# Mutational Analysis of a Nanobody Designed Against a Streptomyces Phosphatase

The target is a protein-tyrosine-phosphatase from an unclassified Streptomyces, possibly one domain of a larger protein. The binder is a 112-residue nanobody, numbered sequentially rather than by an antibody scheme. All structures and binding effects described here are computed, not measured.

Target sequence: MSEPRHVLVVCMGNYCRSPLAALLISATSDGAIEAKSAGLRDWHVGEAAHPLMVTTAADLGYDLTRHRGAELTPELIEWADALVAVDDETARALAERAPGRPVHVLAGGVADPYKQPPQAFIDAAHQIERAAREYSTSGLADRP

Starting nanobody: EVQLVESGGGLVQAGGSLRLSCVASGIIDGLEYAAWYRQPPGNERDWVATIEKDDTFYADSVKGRFTVSRDNAKNTLYLQMNSLEPEDTATYYCWDALRNIWGQGTLVTVSS

The site on the target combines helical residues (Pro51, Leu52, Thr55, Pro118) with loop residues (Tyr15, Glu47, His50 and Tyr114 to Pro117). The nanobody meets it with position 33 in CDR1, positions 52 to 57 in CDR2, positions 95 to 100 in CDR3, and framework residues Tyr37 and Trp47. Each mutant is built from, and compared with, the best design so far. Mutations always belong to the binder, and the contact partners named belong to the target.

## 1. F57L, L98Y and N100R

Phe57 rests against the target's Lys115 and Gln116, Leu98 lies on Pro51, and Asn100 grazes Thr55. Predicted affinity following these mutations is roughly maintained. Leu57 moves to Gln116 and Pro117, and Arg100 forms a salt bridge with the target's Asp59, but Tyr98 makes little contact and the binder's Tyr37 leaves Pro118. Gains and losses may cancel, and the starting design stays.

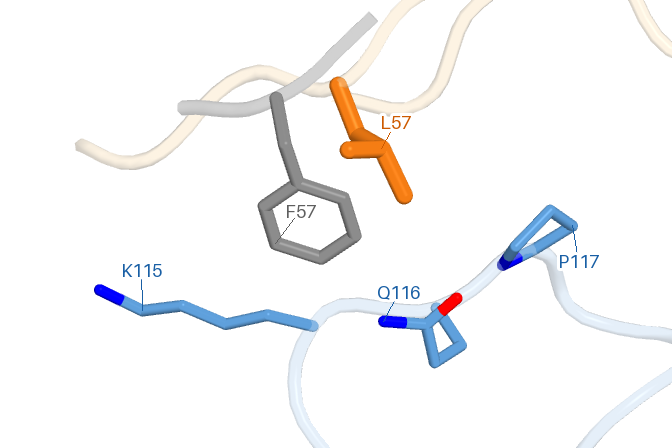
F57L beside target Lys115, Gln116 and Pro117, with the old side chain gray, the new one orange and target residues blue. In every panel, a dashed line is a polar contact in that particular model; the text follows the consensus of the predictions, so the two can differ.

## 2. E52T and D55E

Glu52 hydrogen-bonds to the target's His50, while Asp55 brushes Tyr114. According to the structural model, the pair greatly decreases binding and is dropped. No reliable pose emerges, perhaps because threonine is too short to replace the glutamate's hydrogen bond.

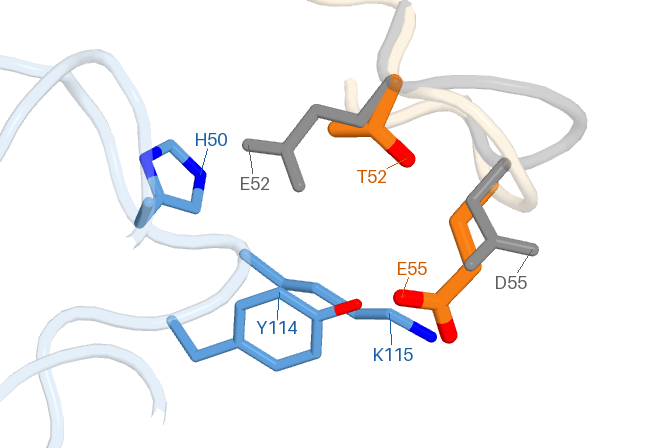
E52T and D55E, overlaid on the earlier pose, near target His50, Tyr114 and Lys115.

## 3. Y33F and F57L

Tyr33 hydrogen-bonds to the target's Tyr15 and lies against Pro51; Phe57 contacts Lys115 and Gln116. Predicted binding is sharply up, making this the best design so far. Phe33 covers His50 and Pro51, Leu57 meets Gln116 and Pro117, and CDR3 gains contacts with Pro51 and Thr55. Better nonpolar fit seems to outweigh the losses, which include the Tyr15 hydrogen bond and the binder's Lys53 salt bridge to Glu47. Neither mutation can be credited alone.

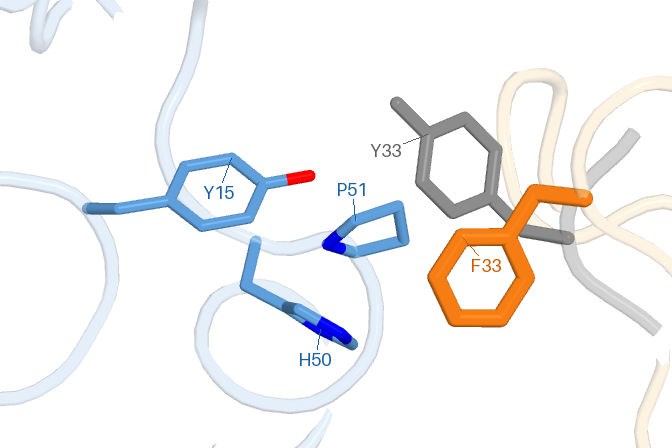
Y33F beside target Tyr15, His50 and Pro51.

## 4. F33Y, W95H and N100T

Phe33 covers the target's His50 and Pro51, Trp95 contacts Leu52 and Thr55, and Asn100 skims Thr55. Introduced together, these mutations severely compromise predicted affinity and are discarded. The binder cannot be placed with confidence; added polarity at 33 and 95 may suit this largely nonpolar patch poorly.

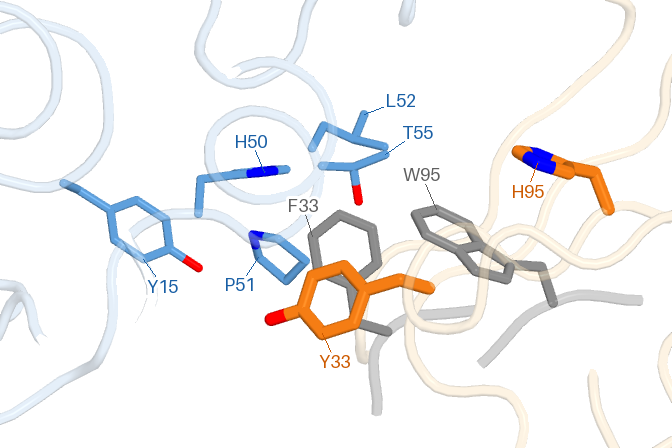
F33Y and W95H near target Tyr15, His50, Pro51, Leu52 and Thr55.

## 5. F33D, E52N and D55N

Phe33 sits on the target's His50 and Pro51, Glu52 lightly touches Tyr15, His50 and Tyr114, and Asp55 now pairs with Lys115. This mutant is predicted to bind far worse and is set aside. Its pose is uncertain, plausibly because a charge replaces the ring while Asn55 cannot form a salt bridge.

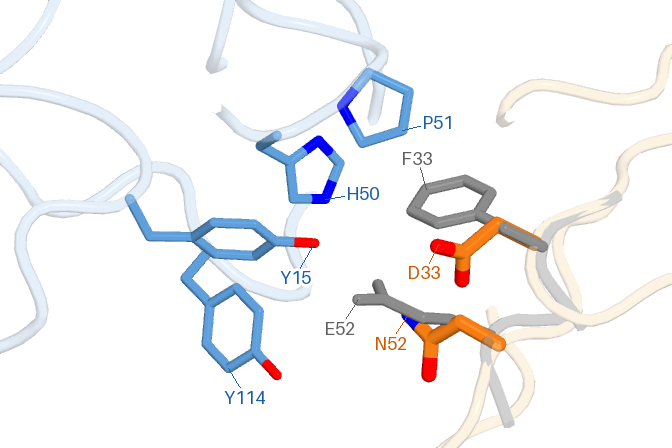
F33D and E52N, overlaid on the earlier pose, near target Tyr15, His50, Pro51 and Tyr114.

## 6. E52L and A97R

Glu52 lies loosely beside the target's His50, and Ala97 sits against Pro51. If these mutations were made, binding would probably be badly compromised, so neither is kept. No dependable complex is modelled. Leucine cannot hydrogen-bond through its side chain, and arginine may be too long and charged for the Pro51 surface.

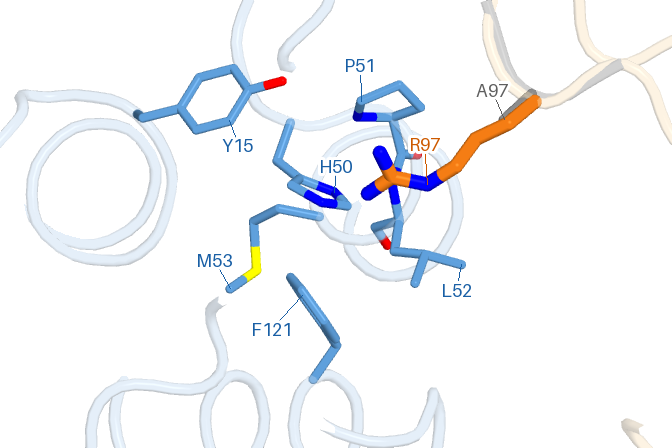
A97R, overlaid on the earlier pose, among target Tyr15, His50, Pro51, Leu52, Met53 and Phe121.

## 7. E52R and L98G

Glu52 brushes the target's Tyr15, His50 and Tyr114, and Leu98 grazes Pro51. Predicted affinity decreases steeply, and the mutant is dropped. With no trustworthy pose, the cause is unclear, though charge reversal near the target's Lys115 or a looser CDR3 could contribute.

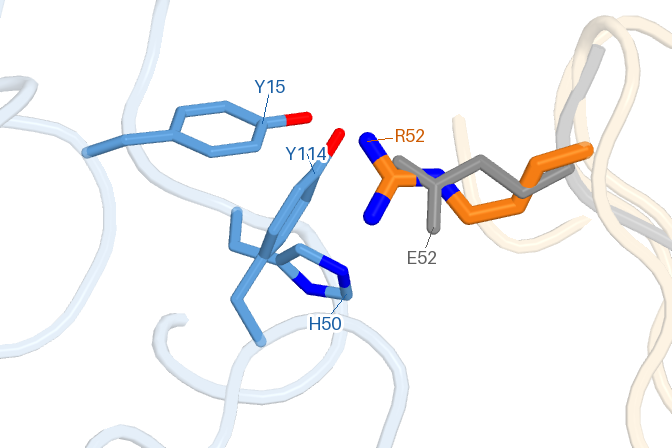
E52R, overlaid on the earlier pose, near target Tyr15, His50 and Tyr114.

## 8. W95L and L98T

Trp95 leans on the target's Leu52 and Thr55, while Leu98 only skims Pro51. According to the model, the pair increases binding, and both are carried forward. Leu95 has no stable partner, Thr98 remains marginal, and the binder's Ala97 loosens from Pro51. The contacts do not explain the gain.

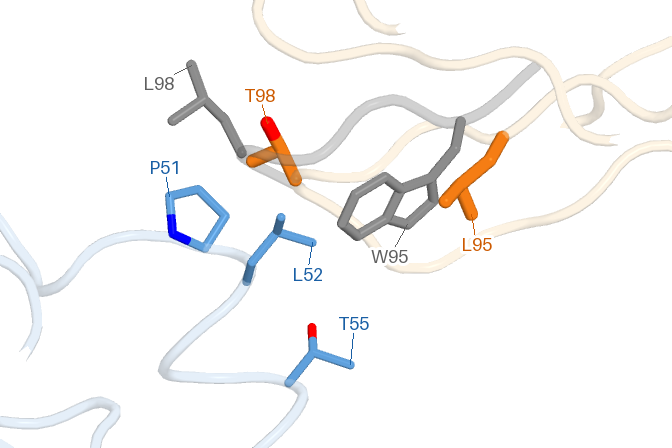
W95L and L98T near target Pro51, Leu52 and Thr55.

## 9. D55E and L57F

Asp55 lies against the target's Lys115 in a salt bridge, and Leu57 contacts Gln116 and Pro117. Predicted binding is far down, and the mutant is rejected. Glu55 keeps the salt bridge, but Phe57 moves to Lys115 and the pose shifts. The larger side chains may fit this target loop less well.

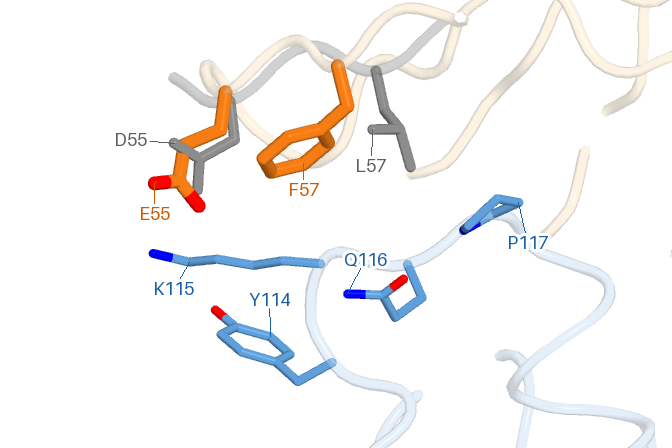
L57F and D55E beside target Tyr114, Lys115, Gln116 and Pro117.

## 10. E52M and D55G

Glu52 here hydrogen-bonds to the target's His50, and Asp55 pairs with Lys115. These mutations greatly compromise predicted affinity and are not retained. The model finds no convincing placement, consistent with removing both carboxylates that anchor CDR2.

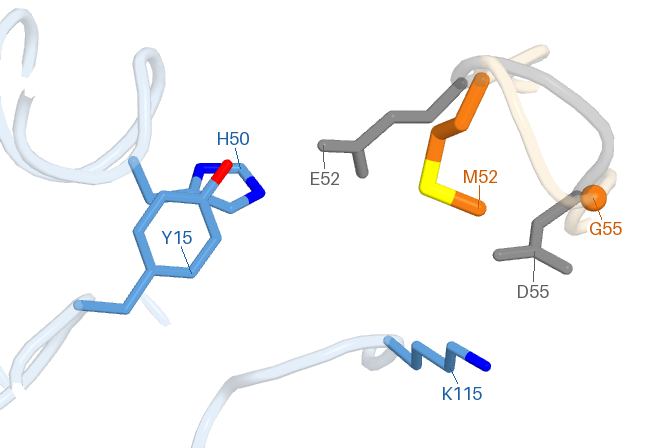
E52M and D55G, overlaid on the earlier pose, near target Tyr15, His50 and Lys115.

## 11. F33V and A97V

Phe33 spans the target's His50, Pro51 and Leu52, whereas Ala97 hardly reaches Pro51. The mutant is predicted to bind worse and is set aside. Val97 gains Pro51 and Leu52, and the binder's Asn100 settles on Thr55, but Val33 only grazes Pro51. Losing the ring probably costs more than CDR3 recovers.

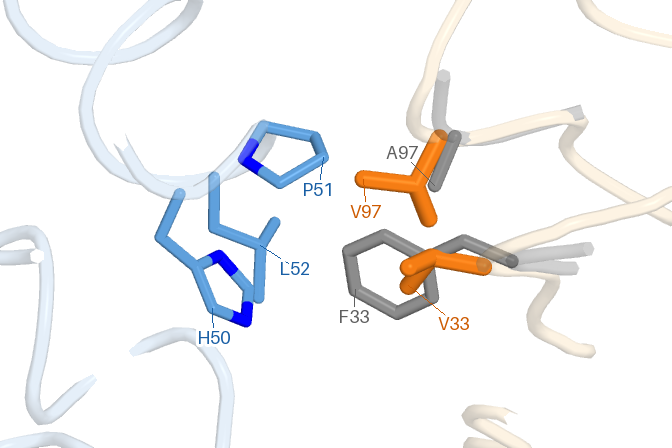
F33V and A97V beside target His50, Pro51 and Leu52.

## 12. F33L and L57E

Phe33 covers the target's His50 to Leu52, and Leu57 rests on Gln116 and Pro117. Binding would probably be much poorer with this pair, which is discarded. No reliable pose remains, perhaps because one nonpolar contact shrinks while the other acquires a charge.

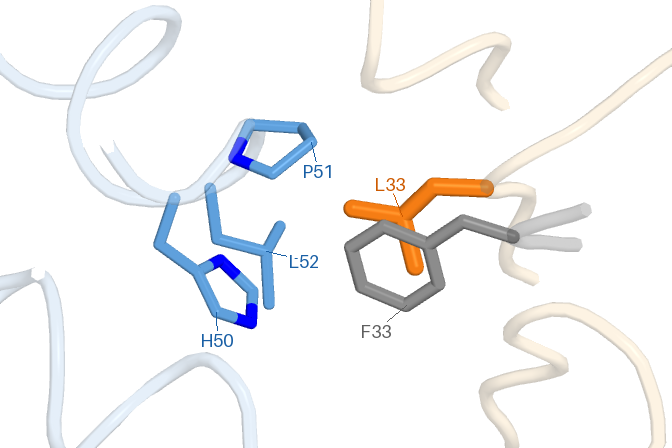
F33L near target His50, Pro51 and Leu52.

## 13. E52R and A97V

Glu52 hydrogen-bonds to the target's His50, and Ala97 brushes Pro51. Predicted affinity falls sharply, and the mutant is dropped. The binder's placement is uncertain. Since Val97 was compatible with a defined pose in mutant 11, Arg52 is the likelier cause.

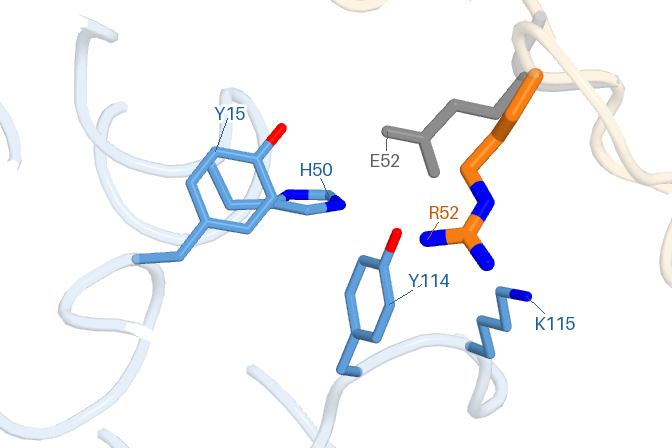
E52R, overlaid on the earlier pose, near target Tyr15, His50, Tyr114 and Lys115.

## 14. E32L, L95W and A97I

Glu32 in CDR1 and Leu95 have no consistent partners, and Ala97 just reaches the target's Pro51. The model indicates increased binding, and this becomes the best design so far. Ile97 fits against Pro51 and Leu52, with a backbone hydrogen bond to Thr55. Trp95 regains Leu52 and Asn100 meets Thr55, while Leu32 stays out of contact. Fuller coverage of the target helix is a plausible explanation, although no mutation is isolated.

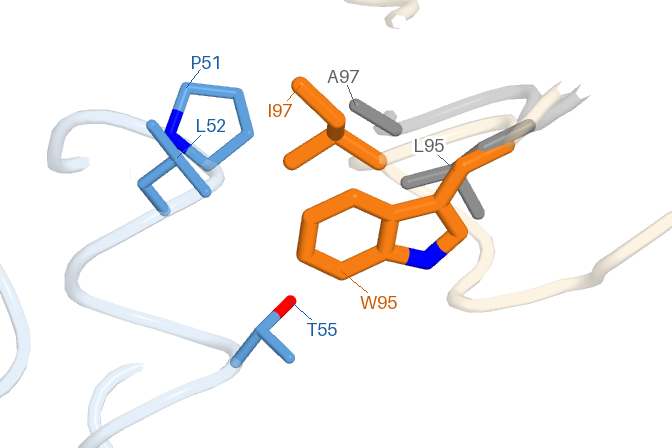
A97I and L95W beside target Pro51, Leu52 and Thr55.

## 15. F33L and N100P

Phe33 contacts the target's His50 and Pro51, and Asn100 rests on Thr55. Predicted binding is steeply down, so neither mutation is kept. Leu33 holds Pro51 but loses His50, and Pro100 scarcely reaches Thr55. Both losses may matter, and proline could also constrain the CDR3 backbone.

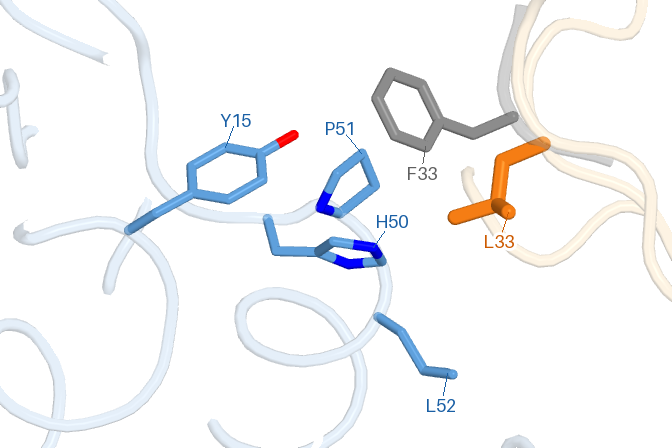
F33L near target Tyr15, His50, Pro51 and Leu52.

## 16. F33G, I97V and T98S

Phe33 covers the target's His50 and Pro51, Ile97 engages Pro51, Leu52 and Thr55, and Thr98 skims Pro51. Together the mutations severely compromise predicted affinity and are rejected. Val97 keeps the same partners and Ser98 stays peripheral, but Gly33 makes almost no contact. The binder's Glu52 trades its His50 hydrogen bond for one to Tyr15, and Asp55 gains one to Tyr114. These apparently cannot compensate for the missing ring.

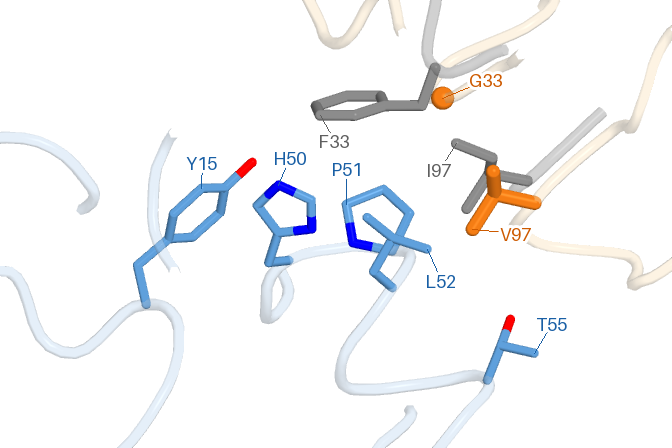
I97V and F33G near target Tyr15, His50, Pro51, Leu52 and Thr55.

## 17. F33Y and L57F

Phe33 lies on the target's His50 and Pro51, and Leu57 on Gln116 and Pro117. This return to the starting residues is predicted to bind worse and is not adopted. Tyr33 keeps both partners but forms no hydrogen bond to Tyr15, Phe57 moves to Lys115, and the binder's Trp95 gains Pro118. An unpaired hydroxyl or the lost Pro117 contact could be responsible.

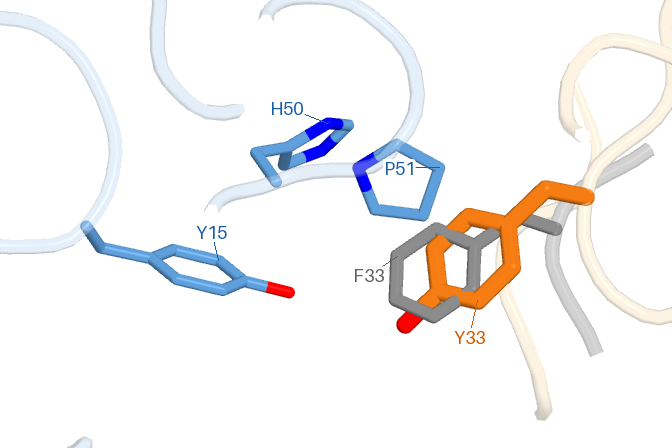
F33Y beside target Tyr15, His50 and Pro51.

## What the Target Favors

The best design overall is mutant 14, which carries E32L, Y33F, F57L, A97I and L98T. Its interface is modelled with confidence, and it is predicted to bind far better than the starting nanobody.

Final sequence: EVQLVESGGGLVQAGGSLRLSCVASGIIDGLLFAAWYRQPPGNERDWVATIEKDDTLYADSVKGRFTVSRDNAKNTLYLQMNSLEPEDTATYYCWDITRNIWGQGTLVTVSS

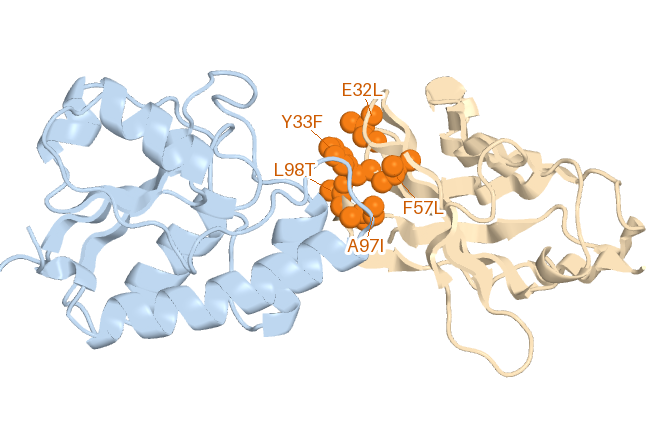
The final complex, with the target pale blue, the binder pale orange and side chains that differ from the start shown as orange spheres.

The predictions favor nonpolar coverage of two target surfaces. Around His50, Pro51 and Leu52, they prefer phenylalanine at binder position 33 and a branched hydrophobic residue such as isoleucine at 97. Trp95 and Asn100 extend this contact along the helix, though the tryptophan appears dispensable. Along Gln116 to Pro118, they favor leucine at 57 beside framework Trp47.

CDR2 supplies the polar anchors: binder Glu52 with target His50, Asp55 with Lys115, and Lys53 with Glu47. Lys53, like Trp47, is never varied.

The predictions argue against smaller or more polar residues at 33, phenylalanine or glutamate at 57, arginine at 97, and replacing Glu52 or Asp55. Because every mutant combines mutations, these preferences are inferred from recurring patterns and modelled contacts, and some rest on a single mutant.